# Mutating a minibinder against a fungal ABM domain-containing protein

The target is an ABM domain-containing protein from Sordariomycetes.

Target sequence: MSASKPELAFQVTIHLAPEDVDKFLEISRPAFERIKSEPGLTFFELYRSPEDPGALSWSEKWTESIEYILQEHVNKDYMKEYLAATEPMFTKPREVKFLNPIGPPFYYQKA

Starting binder: SEEARKRRKWLESLLPRLIKIRDEAKKKLAEVMSAGDASPFAKWNSPDAFKHRQAIALAEYKIGLARSALAAQ

All structures and binding effects here are model predictions, and experiments might show otherwise.

## Ala38 to Gly and Tyr61 to Leu

Problem: What happens when the binder's loop residue Ala38 becomes Gly and Tyr61, in helix 3, becomes Leu?

Solution: Predicted binding is improved, and this design becomes the current lead. Leu61 packs against the target's Val74, Leu83 and Arg94, as Tyr did, so a smaller aliphatic group seems sufficient. Position 38 makes no lasting target contact either way. Neither mutation can be credited alone.

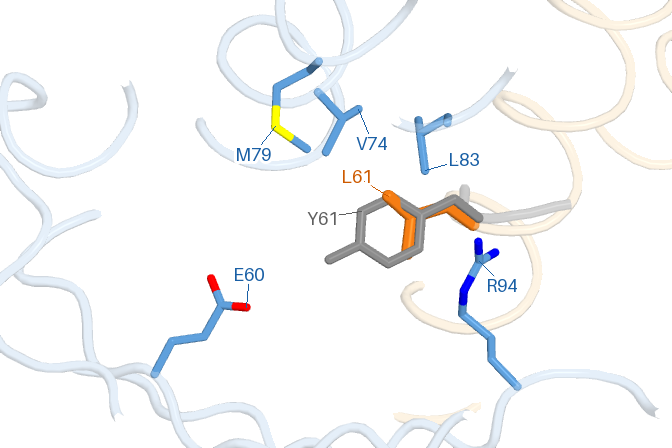
Tyr61 to Leu near target Val74, Leu83 and Arg94, with the old side chain gray, the new one orange and target residues blue. The close-ups each come from a single predicted structure, whose polar contacts are dashed; a bond that most other predictions lack is treated as absent in the text.

## Lys62 to Met and Leu65 to Val

Problem: How do Lys62 to Met and Leu65 to Val, both in helix 3, fare?

Solution: The pair scores far below the current lead. The binder docks differently: Met62 loses lysine's hydrogen bond to target Asn75 and lies against Phe10, Ile66, Leu70 and Phe98. Val65 trades the target's Phe10 and Leu70 for Phe98.

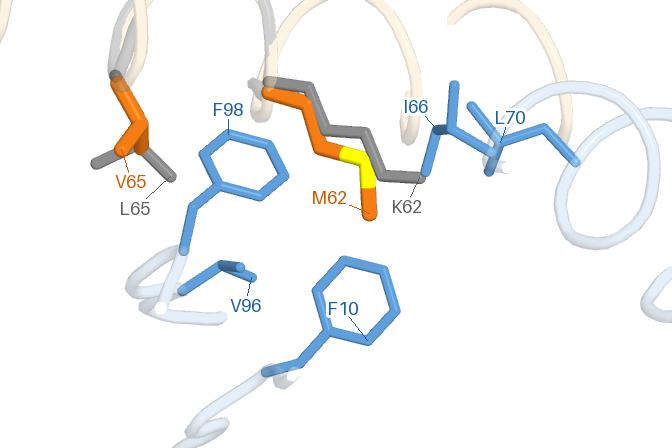
Lys62 to Met and Leu65 to Val near target Phe10, Leu70 and Phe98, with the old binder overlaid on the new pose.

## Ser68 to Gly

Problem: What follows from removing the side chain of Ser68 in helix 3?

Solution: The design ranks higher and becomes the current lead. Serine hydrogen-bonds to the backbone of target Val96 and Phe98, whereas glycine only grazes them. Binder Ala72 leaves Phe98, but Leu65 reaches it, and binder Glu60 gains a backbone hydrogen bond with target Arg94. Losing bulk may let the helix settle better.

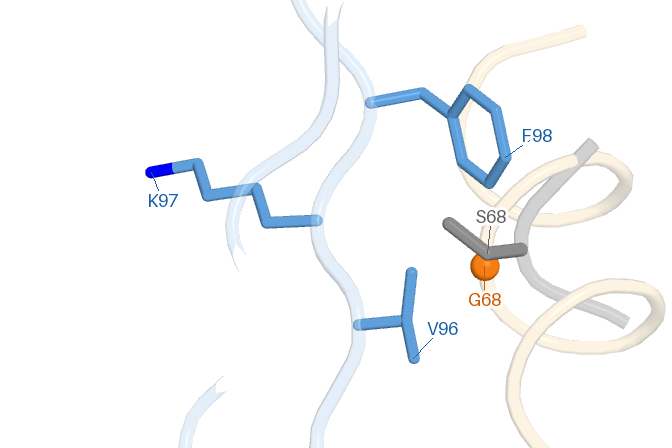
Ser68 to Gly beside target Val96, Lys97 and Phe98.

## Trp10 to Asn and Leu58 to Ile

Problem: What if Trp10 in helix 1 becomes Asn and Leu58 in helix 3 becomes Ile?

Solution: Predicted binding is essentially unchanged, so neither is kept. Asn10 gives up tryptophan's packing on target Glu67, Leu70 and Gln71, while position 58 shifts from target Val74 to Lys80. The tryptophan looks dispensable, unless Ile58 compensates.

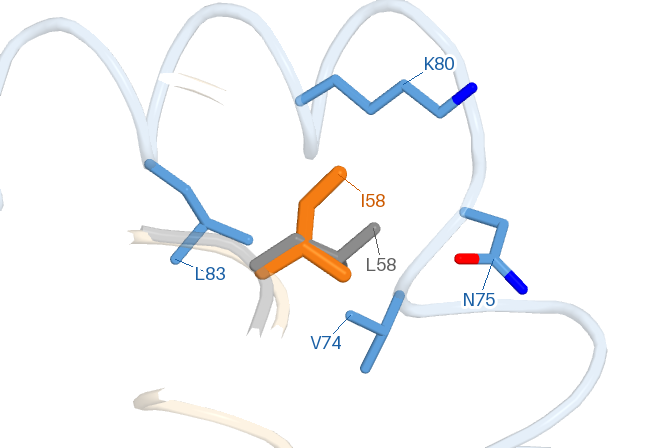
Leu58 to Ile near target Val74 and Lys80.

## Leu61 to Gln

Problem: How does polar Gln compare with Leu61?

Solution: This mutation is expected to reduce affinity sharply. Gln61 still meets target Val74, Leu83 and Arg94, and even adds a hydrogen bond to Arg94. That bond probably cannot repay the cost of stripping water from an amide among greasy neighbours.

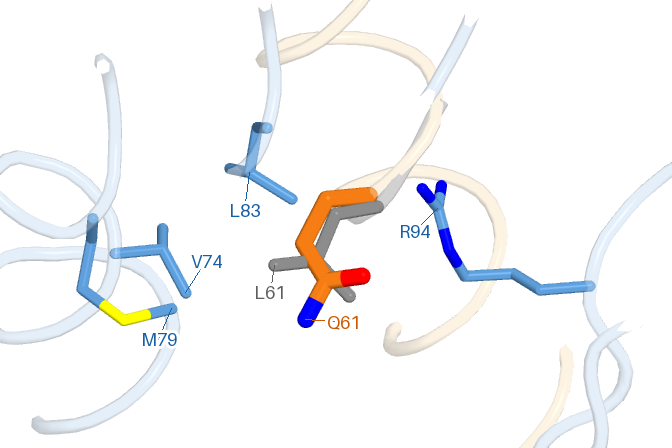
Leu61 to Gln among target Val74, Met79, Leu83 and Arg94.

## Phe50 to Val

Problem: What does shrinking Phe50 to Val in helix 3 do?

Solution: The variant scores level with the current lead, which stays. Position 50 loses its contact with target Ala84, and binder Gln54 leaves target Lys80. Both contacts seem to contribute little.

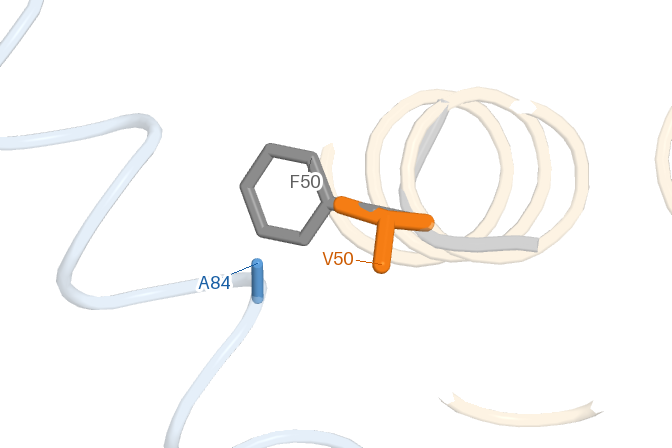
Phe50 to Val near target Ala84.

## Arg7 to Asn and Lys62 to Gly

Problem: What comes of Arg7 to Asn in helix 1, together with Lys62 to Gly?

Solution: The design ranks far lower, and its placement on the target is uncertain. In the current lead, Arg7 packs on target Ile66 and forms a salt bridge with Glu67, while Lys62 lies across Leu70 and Val74 to bond with Asn75. Either loss could be responsible.

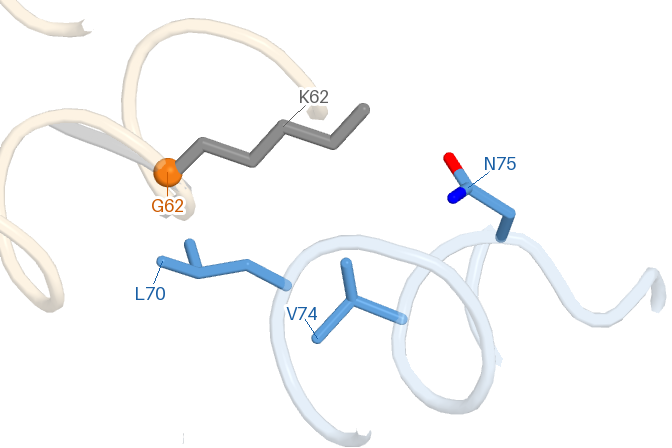
Lys62 to Gly, overlaid on the earlier pose beside target Leu70, Val74 and Asn75.

## Leu14 to Asn and Ala57 to Leu

Problem: Where do Leu14 to Asn in helix 1 and Ala57 to Leu in helix 3 leave the design?

Solution: Predicted binding is greatly reduced. Leu57 keeps alanine's contact with target Glu87 but loses Leu83, and the binder's Trp44 and Glu60 part from target Pro88 and Glu87, respectively. Added bulk may pry the surfaces apart. Leu14 only brushes target Leu70 and Asn14 makes no lasting contact, but this mutation could disturb the binder's fold.

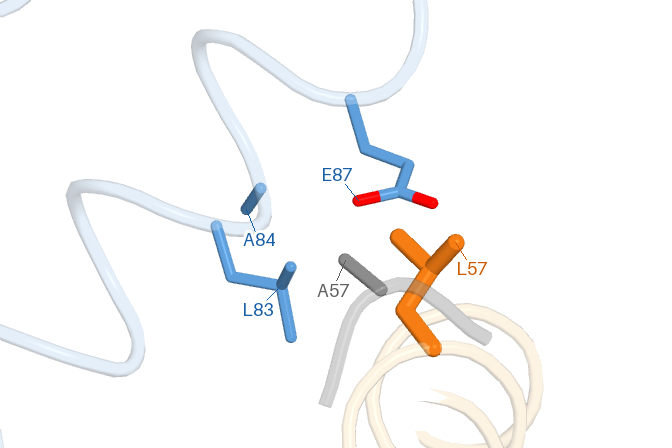
Ala57 to Leu near target Leu83, Ala84 and Glu87.

## Phe50 to Trp and Ala69 to Leu

Problem: What is the effect of enlarging Phe50 to Trp and Ala69 to Leu, at opposite ends of helix 3?

Solution: The ranking hardly moves, and neither is adopted. Trp50 rests on target Ala84 as Phe did. Leu69 keeps target Phe98 and adds Ile66, while binder Gln54 leaves target Lys80. Both sites apparently have room to spare.

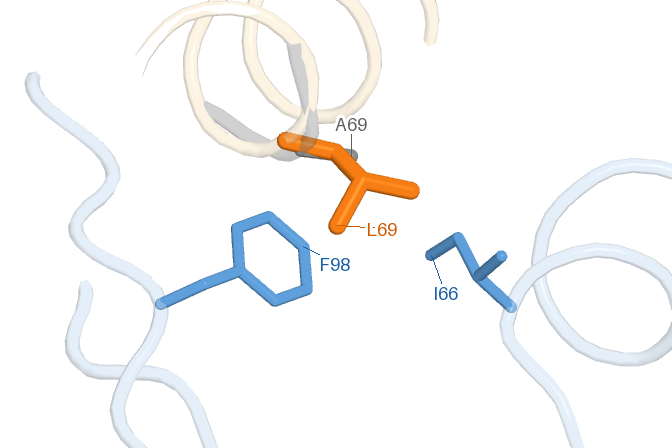
Ala69 to Leu beside target Ile66 and Phe98.

## Leu61 to Val and Lys62 to Leu

Problem: How does the binder respond to Leu61 to Val with Lys62 to Leu?

Solution: It scores far below the current lead, with no reliable docked structure. Val may be too short to span target Val74, Leu83 and Arg94, and Leu cannot replace lysine's hydrogen bond to Asn75. This step cannot separate the two effects.

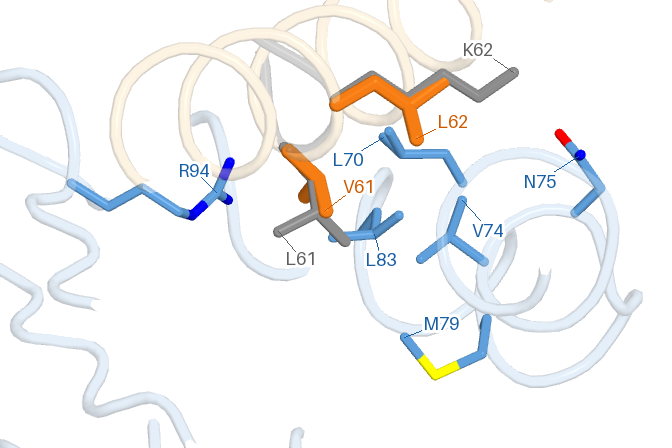
Leu61 to Val and Lys62 to Leu, overlaid on the earlier pose near target Val74, Asn75 and Leu83.

## Ala57 to Val and Lys62 to Arg

Problem: What about two modest enlargements, Ala57 to Val and Lys62 to Arg?

Solution: A large drop in affinity is predicted. Arg62 keeps the charge and the packing on target Leu70 and Val74, but bonds to Leu70's backbone instead of Asn75. Val57 retains target Leu83 and Glu87. Binder Ala69 gains target Ile66, while binder Trp44, Gln54 and Glu60 lose packing. Either larger residue might unseat the helix.

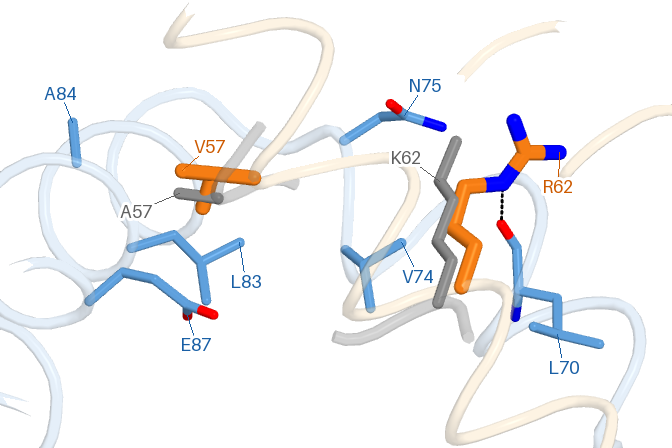
Ala57 to Val and Lys62 to Arg near target Leu70, Asn75, Leu83 and Glu87.

## Leu65 to Ile and Ala69 to Gln

Problem: How do Leu65 to Ile and Ala69 to Gln, a helical turn apart, compare with the current lead?

Solution: They rank lower. Ile65 keeps target Leu70 and Phe98 but swaps Phe10 for Ile66. Gln69 adds Ile66 to alanine's contact with Phe98, placing a polar group against a hydrophobic surface, which may be costly.

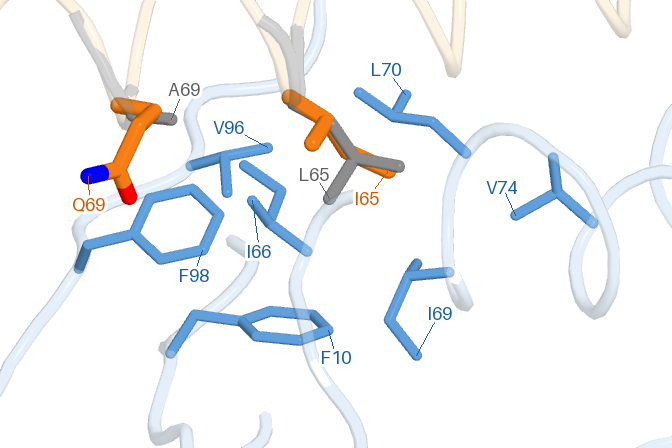
Leu65 to Ile and Ala69 to Gln near target Phe10, Ile66, Leu70 and Phe98.

## Leu14 to Pro and Leu61 to Glu

Problem: What results from Leu14 to Pro combined with Leu61 to Glu?

Solution: Predicted binding falls steeply, and no dependable pose emerges. Proline may break helix 1, while Glu61 would bring a charge to the target's hydrophobic Val74 and Leu83, even with Arg94 nearby. Either could explain the result.

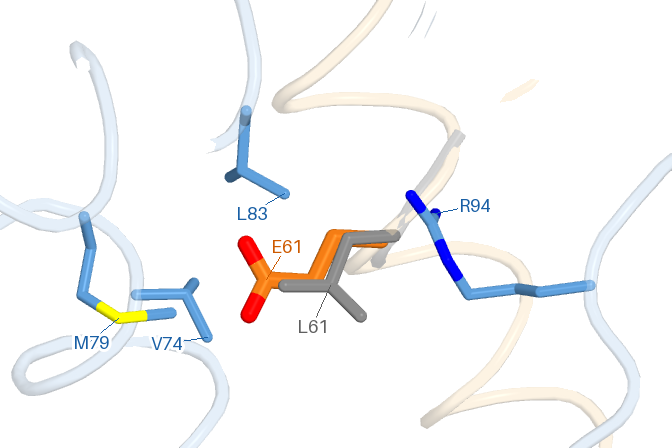
Leu61 to Glu, overlaid on the earlier pose near target Val74, Leu83 and Arg94.

## Lys62 to Met

Problem: What does Lys62 to Met do by itself?

Solution: It ranks far lower, and the docking becomes uncertain. Methionine has a similar unbranched shape but lacks the charged amine that bonds to target Asn75. Lysine's tip therefore appears to help hold the pose.

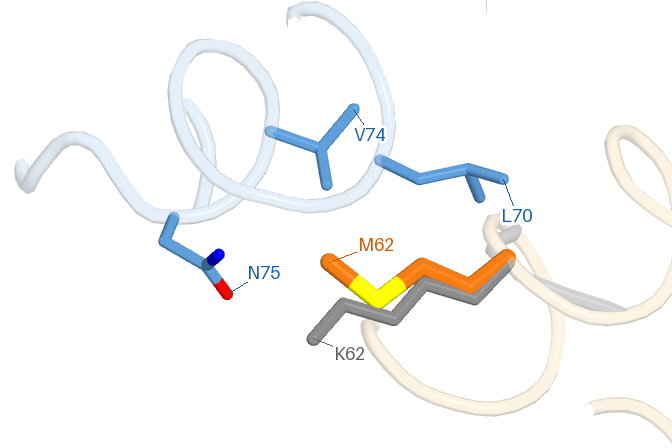
Lys62 to Met, overlaid on the earlier pose beside target Leu70, Val74 and Asn75.

## Leu11 to Ile and Leu65 to Val

Problem: What happens with Leu11 to Ile in helix 1 alongside Leu65 to Val?

Solution: This pair is expected to reduce affinity. Position 11 only skims the target, at Leu70 before and Ile66 after. Val65 keeps target Leu70 and Phe98 and exchanges Phe10 for Ile66. Valine may fill this patch less fully, though Ile11 could also contribute.

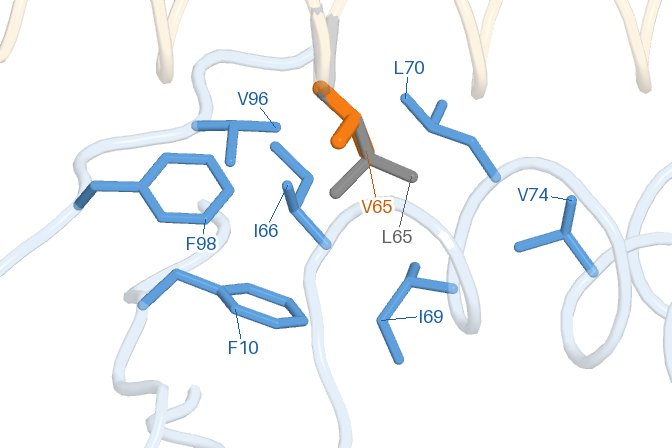
Leu65 to Val near target Phe10, Ile66, Leu70 and Phe98.

## Leu65 to Ile

Problem: How does Leu65 to Ile fare alone?

Solution: Predicted binding is about the same, and the current lead stays. Ile65 again trades target Phe10 for Ile66 while keeping Leu70 and Phe98. That trade appears harmless, which implicates Gln69 in the earlier pairing.

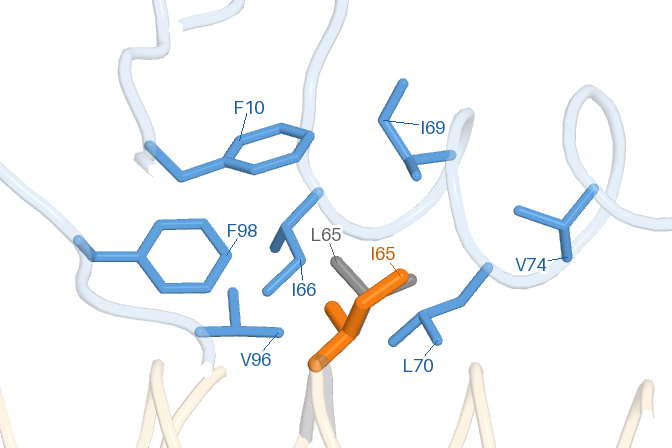
Leu65 to Ile near target Phe10, Ile66, Leu70 and Phe98.

## What this target wants from a binder

The best design carries Ala38 to Gly, Tyr61 to Leu and Ser68 to Gly. It ranks far above the start, with a confidently predicted interface.

Final binder: SEEARKRRKWLESLLPRLIKIRDEAKKKLAEVMSAGDGSPFAKWNSPDAFKHRQAIALAELKIGLARGALAAQ

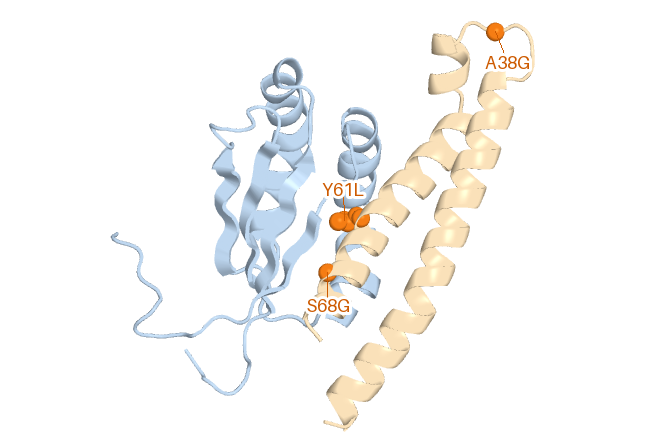
The whole final complex, with the target pale blue, the binder pale orange and the mutated side chains as orange spheres.

The predictions favor an interface carried by helix 3 of the binder. They favor hydrophobic Leu61 against target Val74 and Leu83, and Lys62 reaching across Leu70 and Val74 to target Asn75. Position 65 suits Leu or Ile against target Leu70 and Phe98, and position 68 suits Gly over Ser beside the target's strand. Position 50 is permissive, and Trp10 appears replaceable.

The predictions argue against Gln at 61 and against replacing Lys62. Less certainly, since the evidence comes from paired mutations, they discourage enlarging Ala57, replacing Leu14, shortening position 65 to Val or putting polar Gln at 69.